How can an antibody grip a surface that mixes charges with exposed hydrophobic side chains? Bacterial ferrous iron transport protein A poses this problem: covering nonpolar groups is favorable, but a charge stripped of water needs a partner.

Target: MEKTLEAFEIGESGRVKSVAGEGKIKRRLFDMGITPGAEILMRKRAPLGDPIEVTVRGYELTLRKTEAACVLMTEVKK

Starting antibody Fv: VH: QVQLVQSGAEVKKPGASVKVSCKAFGYTFTKYYIHWVRQAPGQGLEWVGWINPNGSKTNYAQKFQGRVTMTRDTSISTAYMELSRLRSDDTAVYYCAREGDVFQALAIWGQGTMVTVSS VL: DIQMTQSPSSVSASVGDRVTIACRASESIFHFLNWYQQRPGKAPQLLIYAASSLQSGVPSRFSGSGSGTDFTLTINSLQPEDFATYYCQQYLGRQQTFGGGTKLEIK

Computed backbone of the complex, before any changes:
């Protein structure tokens, strides 16, 4: 099952398949450890649904939904 | 043939430091996290920490914070772990390990380096 | 820190037996669990990643299951090469931790 990180429900986890786009957004995501093969756990979302908080490589990161929409996830589990 | 080859055994006195090397072969060194894991004689595995692909970030187990330094030299495809202020209970085999191609588990392991700390 | 408790600490079994090894986390780690095999005098080898995914080259007699706090490694129809020590590892937390190990010995 594949979907973007933006579409994750709280408590879902999955593996980064690819990061879409180019330039600064992709570079920033890679610098945060969001690279192919990384596992991400959806933790929280703000009351209006944006931003979201995820766990990546043991660190909690805050992502805007526009950033999360660039991250294609596979092997999604709850 | 993806391979991690570690430096040879070390004998140290309490209070000294040790620096273990881990040379990578057969893959793009700068694409993968490297972890260090140790195992005292007759004991289980203990995670020491990781260093990220370009070496800009490290994450150490709390018990080693302040005594361990992990670095990497991309020009020679080599990762290092330095442990300072050694004590007898640091006697262990120290392994380097690389994450898998598309997952975080430790898929490739070095042969291990025995570090003996004795007075 | 997230503590990992393995049970049993050792088990004796015969070739052809089915063996299960348990690993329990002190808090939910979702699916963030790996299993390793270590033969005497050798470096560990990855068996299972993400709780249930079989590493390439690992025989299908190995399987992993569980999520949350309770996890199981199952070996169906033991072979002579399976007599080793098995470790679970959680990687959800900032501080990664291994279980204490389960030594599988020939009966």
């Amino acid at each position: 099952m594949e979907k973007t990180l933006e579409a994750f429900e709280i408590g879902e986890s999955g593996r980064v398949k690819s990061v879409a786009g180019e330039g600064k957004i992709k570079r920033r995501l890679f610098d945060m450890g969001i690279t192919p093969g990384a596992e991400i756990l959806m933790r929280k979302r703000a009351p209006l649904g944006d931003p979201i908080e995820v766990t990546v490589r043991g660190y909690e990161l805050t992502l805007r939904k526009t950033e999360a929409a660039c991250v294609l996830m596979t092997e999604v589990k709850k | 043939q993806v391979q991690l080859v570690q430096s040879g055994a070390e004998v140290k006195k309490p209070g000294a430091s040790v620096k273990v090397s881990c040379k990578a072969f057969g893959y793009t060194f700068t694409k993968y996290y490297i972890h260090w894991v140790r195992q005292a004689p007759g004991q289980g595995l203990e995670w020491v920490g990781w260093i990220n692909p370009n070496g800009s970030k490290t994450n150490y187990a709390q018990k080693f914070q302040g005594r361990v330094t992990m670095t990497r030299d991309t020009s020679i495809s080599t990762a290092y772990m330095e442990l300072s202020r050694l004590r007898s209970d640091d006697t262990a085999v120290y392994y380097c390990a690389r994450e898998g191609d598309v997952f975080q588990a430790l898929a490739i392991w070095g042969q291990g380096t025995m570090v003996t700390v004795s007075s | 820190d997230i503590q990992m408790t393995q049970s049993p600490s050792s088990v004796s079994a015969s070739v052809g037996d089915r063996v299960t090894i348990a690993c329990r986390a002190s808090e939910s780690i979702f699916h963030f669990l790996n299993w390793y095999q270590q033969r005497p005098g050798k470096a560990p080898q990855l068996l299972i990643y993400a709780a249930s995914s079989l590493q390439s080259g690992v025989p299908s007699r190995f399987s992993g299951s569980g999520s949350g706090t309770d996890f199981t490694l199952t070996i169906n129809s033991l072979q002579p090469e399976d007599f080793a020590t098995y470790y679970c590892q959680q990687y959800l937390g900032r501080q990664q931790t291994f279980g204490g190990g389960t030594k599988l010995e020939i009966k």

The target's site sets R15, R27, R57, D31 and E39 among F30, L41 and Y59. Numbering runs sequentially along each chain. Every structure and effect on binding described here comes from computation, with nothing measured.

## Round 1: light 53 and 92

Light S53 in CDR-L2 has no steady partner, while light L92 in CDR-L3 rests against target L41 and T55. What does light S53D+L92F do?

It gives a better predicted binder, and both mutations are kept. Light D53 forms a salt bridge with target R15, despite the like charge of target E75 nearby, and light F92 retains the leucine's contacts. Either the charge pair or the larger nonpolar surface could be responsible.

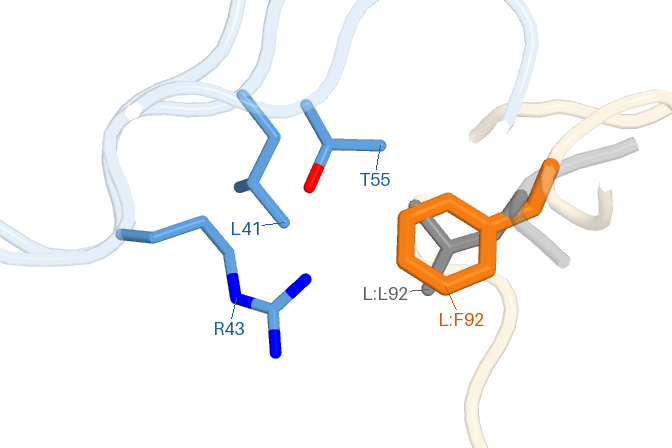
Light L92F is shown with the old side chain gray, the new one orange, and target L41, R43 and T55 blue. Only one of the repeated predictions is pictured each time, with dashes for its possible hydrogen bonds; the text counts only contacts that most of the models share.

## Round 2: light 30

Light F30 in CDR-L1 lies against target L41. How does light F30T fare?

Predicted binding is far weaker, and the antibody cannot be placed reliably. Threonine is probably too small and polar to cover the leucine.

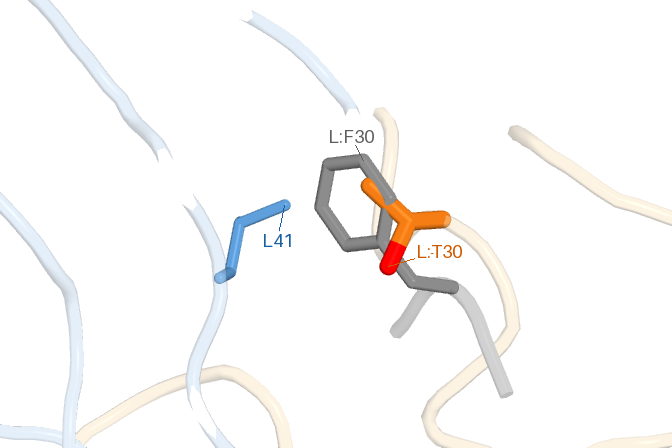
Light F30T is shown beside target L41.

## Round 3: light 91 and 92

In CDR-L3, light Y91 touches and hydrogen-bonds to target E39, while light F92 covers target L41 and T55. What follows from light Y91A+F92L?

The variant scores far below the best design so far, with no dependable binding geometry. Losing the tyrosine's hydrogen bond is a plausible cause, although the mutations are not separated.

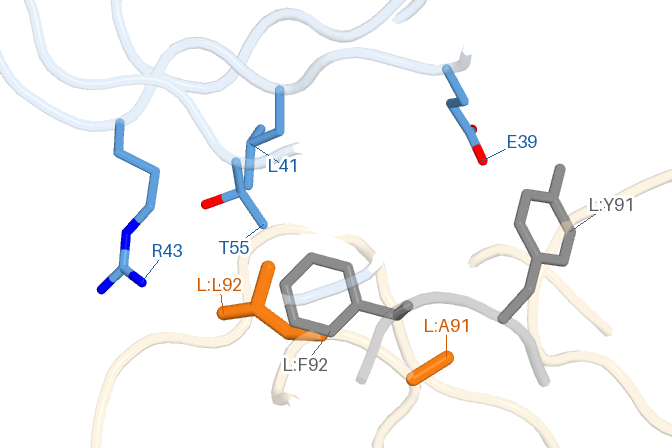
Light Y91A+F92L is shown with target E39, L41, R43 and T55.

## Round 4: light 91

What if light Y91K replaces the tyrosine bonded to target E39 with a positive charge?

The modelled interaction gets far weaker, leaving the complex uncertain. Lysine could pair with glutamate, but its flexible chain apparently cannot substitute for the ring and hydroxyl.

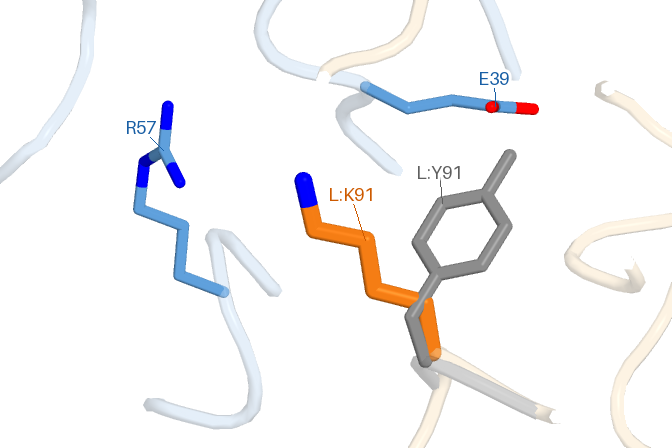
Light Y91K is overlaid on the earlier pose, near target E39 and R57.

## Round 5: heavy 33

Heavy Y33 in CDR-H1 lies along target R57 and hydrogen-bonds to it. How does heavy Y33D compare?

It is a far poorer predicted binder, without a reliable placement. Aspartate complements arginine's charge but probably lacks the reach and broad face of tyrosine.

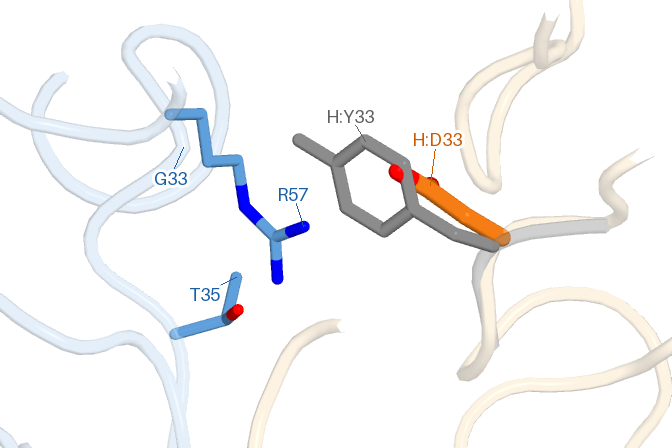
Heavy Y33D is overlaid on the earlier pose, near target G33, T35 and R57.

## Round 6: heavy 33 and light 92

Heavy Y33 engages target R57, and light F92 meets target L41 and T55. What happens with heavy Y33E + light F92N?

The pair greatly underperforms in silico, and its contacts are uncertain. Each mutation trades a ring for a polar group, so lost packing at either site could matter.

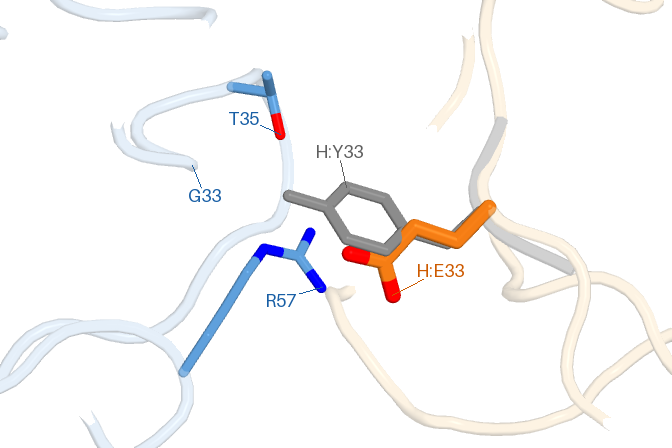
Heavy Y33E is overlaid on the earlier pose, near target G33, T35 and R57.

## Round 7: heavy 33 and 104

Heavy Q104 in CDR-H3 bonds to the backbone of target E39, touches target A38, and shares target R57 with heavy Y33. What does heavy Y33P+Q104R do?

Predicted binding is much weaker, and no trustworthy complex emerges. Proline removes the ring and constrains the backbone, while the new arginine may repel target R57.

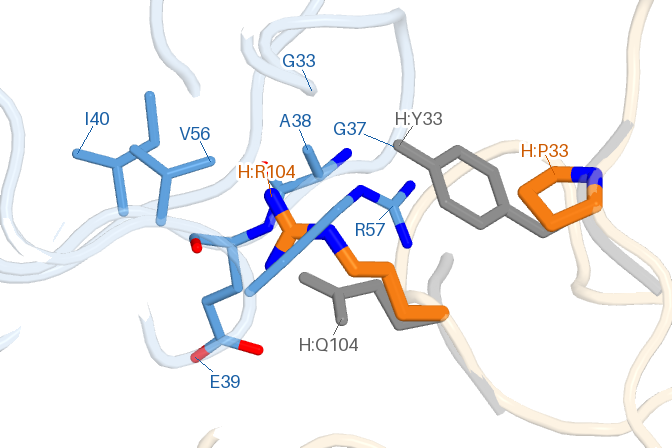
Heavy Y33P+Q104R is overlaid on the earlier pose, with target residues including A38, E39 and R57.

## Round 8: heavy 59 and light 49

Heavy N59 in CDR-H2 only grazes target Y59, as light framework residue Y49 does target R15. How does heavy N59S + light Y49L fare?

It scores far below the best design so far and cannot be positioned with confidence. Such faint contacts do not explain so large a loss.

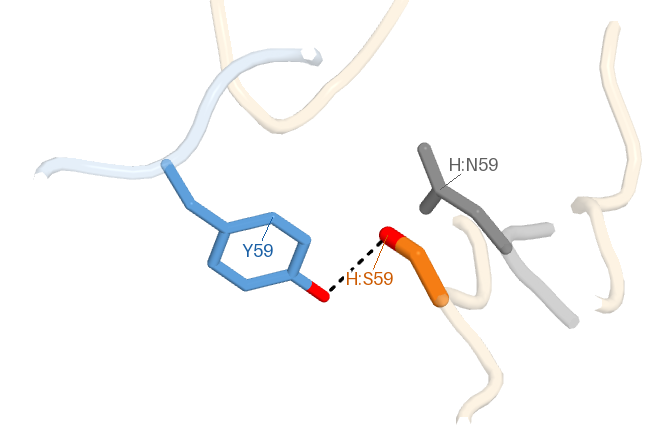
Heavy N59S is shown beside target Y59.

## Round 9: heavy 103

Heavy F103 in CDR-H3 brushes target R15 and G37. What comes of heavy F103S?

The modelled interaction gets stronger, and the mutation joins those from round 1. Serine brushes the same residues, so contacts offer no explanation. Perhaps a small polar group sits more comfortably beside target R15.

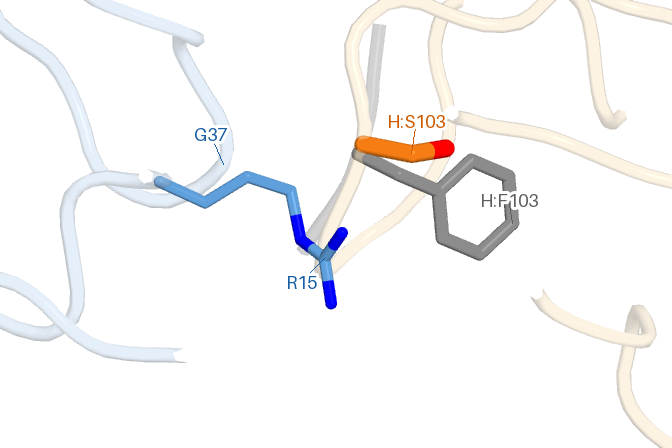
Heavy F103S is shown with target R15 and G37.

## Round 10: heavy 33 and light 91

Heavy Y33 and light Y91 hydrogen-bond to target R57 and E39, respectively. What does heavy Y33F + light Y91A do?

The result is a far poorer predicted binder. Heavy F33 rests against target G33 and R57 without the hydrogen bond, and light A91 has no steady contact. Either loss could contribute, as could shifts elsewhere in the interface.

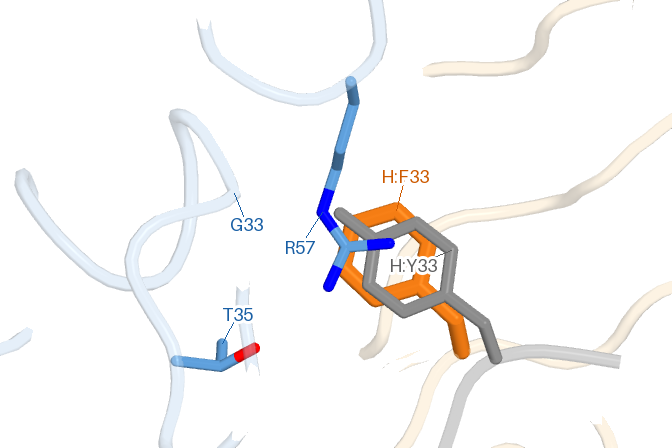
Heavy Y33F is shown with target G33, T35 and R57.

## Round 11: light 91 and 92

With light Y91 on target E39 and light F92 on target L41 and T55, how does light Y91K+F92L compare?

It underperforms by a wide margin in silico. Light K91 does form a salt bridge with target E39, while light L92 makes only glancing contacts. Together with round 4, this suggests that charge pairing cannot replace the tyrosine's shape.

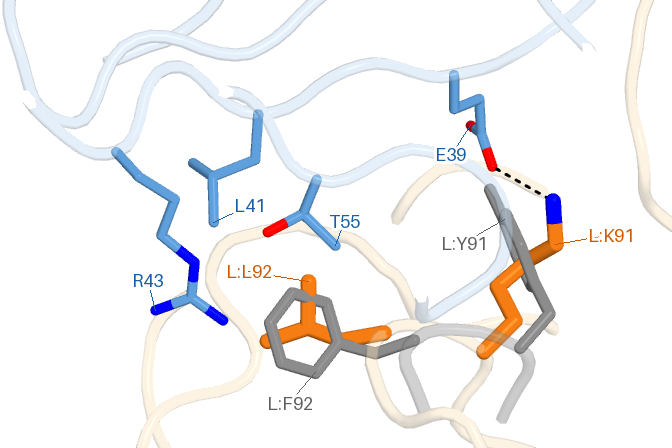
Light Y91K+F92L is shown with target E39, L41, R43 and T55.

## Round 12: heavy 31 and light 32

Heavy K31 in CDR-H1 lacks a steady partner, and light F32 in CDR-L1 touches target E39 and L41. What follows from heavy K31S + light F32L?

Predicted binding is stronger, and both mutations carry forward. Heavy S31 nestles against target F30, while light L32 keeps only target E39. Heavy T30 gains hydrogen bonds to target R27, and heavy Y33 moves its hydrogen bond from target R57 to the backbone of target G33. Bonds from heavy K57 to target D31 and heavy V102 to target R15 disappear. The smaller side chains may let CDR-H1 settle against the target's helix, though neither can be credited alone.

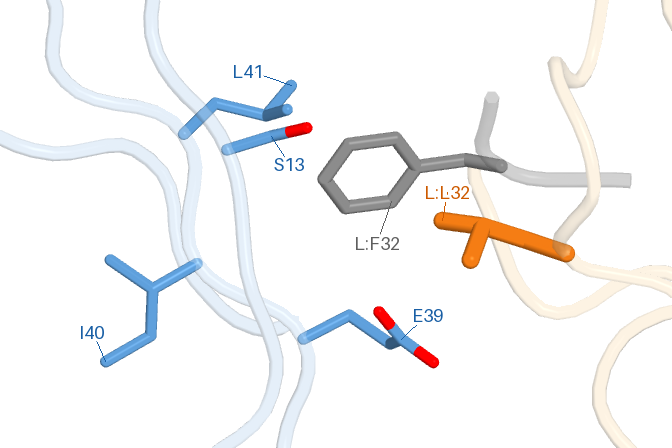
Light F32L is shown with target S13, E39, I40 and L41.

## Round 13: heavy 31 and 33

Heavy S31 now touches target F30, and heavy Y33 spans target G33, T35 and R57. What does heavy S31K+Y33P do?

The modelled interaction gets much weaker, with no reliable arrangement. Lysine may crowd the target's helix, and proline cannot supply the tyrosine's ring or hydroxyl.

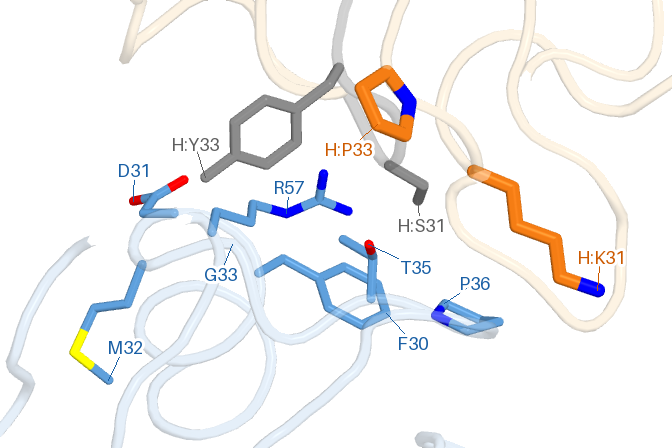
Heavy S31K+Y33P is shown with target residues including F30, G33, T35 and R57.

## Round 14: heavy 53

Heavy P53 in CDR-H2 leans on target F30. How does heavy P53V fare?

It scores about level with the best design so far, so proline stays. Valine meets the same ring, with some contacts shifting elsewhere, which suggests that either compact nonpolar residue fits.

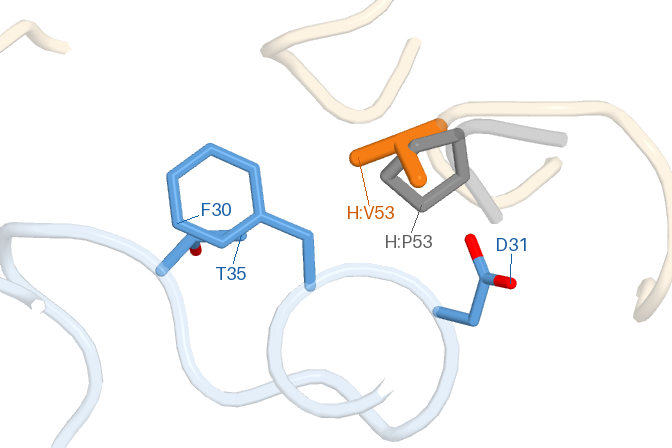
Heavy P53V is shown with target F30, D31 and T35.

## Round 15: heavy 33

What happens when heavy Y33P alone replaces the tyrosine lying across target G33, T35 and R57?

Predicted binding is far weaker, and the placement is uncertain. Proline is thus sufficient for a large loss, probably through missing contacts or an altered backbone.

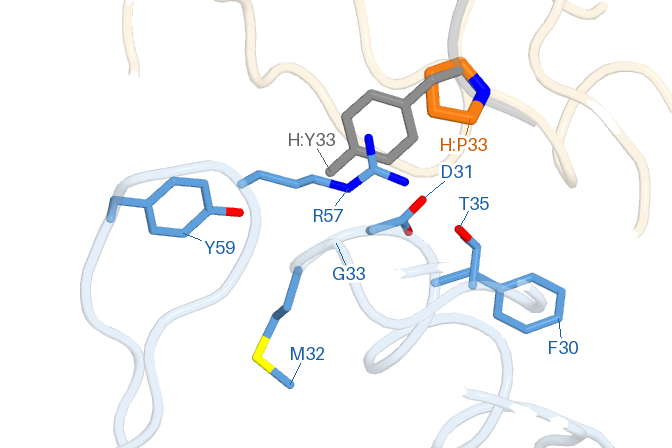
Heavy Y33P is overlaid on the earlier pose, with target residues including G33, T35 and R57.

## What the target wants

The best design overall comes from round 12 and carries heavy K31S+F103S and light F32L+S53D+L92F. It is a far better predicted binder than the start, with a confidently modelled interface.

Final design: VH: QVQLVQSGAEVKKPGASVKVSCKAFGYTFTSYYIHWVRQAPGQGLEWVGWINPNGSKTNYAQKFQGRVTMTRDTSISTAYMELSRLRSDDTAVYYCAREGDVSQALAIWGQGTMVTVSS VL: DIQMTQSPSSVSASVGDRVTIACRASESIFHLLNWYQQRPGKAPQLLIYAASDLQSGVPSRFSGSGSGTDFTLTINSLQPEDFATYYCQQYFGRQQTFGGGTKLEIK

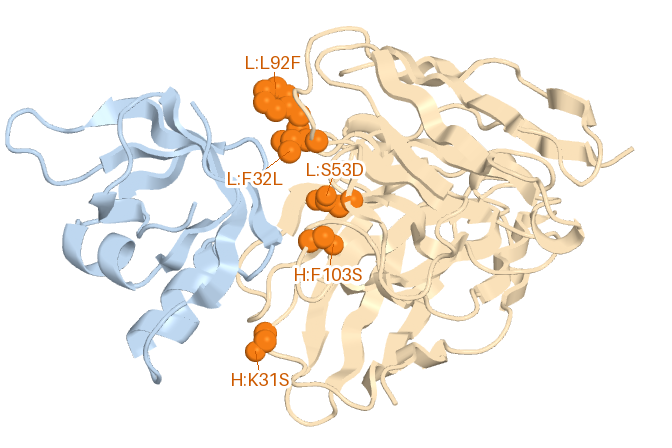
The final complex shows the target in pale blue, the binder in pale orange, and side chains that differ from the start as orange spheres.

The predictions favor surrounding target R57 with a tyrosine at heavy 33, a salt bridge from heavy E99, and heavy Q104, which also bonds to the backbone of target E39. At the target's helix, compact residues fit: heavy T30 bonds to target R27, heavy S31 and P53 meet target F30, and heavy N52 and N54 bond to target D31. Heavy W50, heavy K57 and light R94 cover target Y59, and serine is preferred to phenylalanine at heavy 103.

On the light chain, the favored design pairs an aspartate at 53 with target R15 and sets light H31 and L32 against target E39. Light F30 and Y91 are worth keeping aromatic, since replacing either alone is very costly in earlier rounds, although neither makes a steady contact in the final model. Above all, the predictions argue against exchanging heavy Y33 or light Y91 for a charged residue merely because the target offers the opposite charge.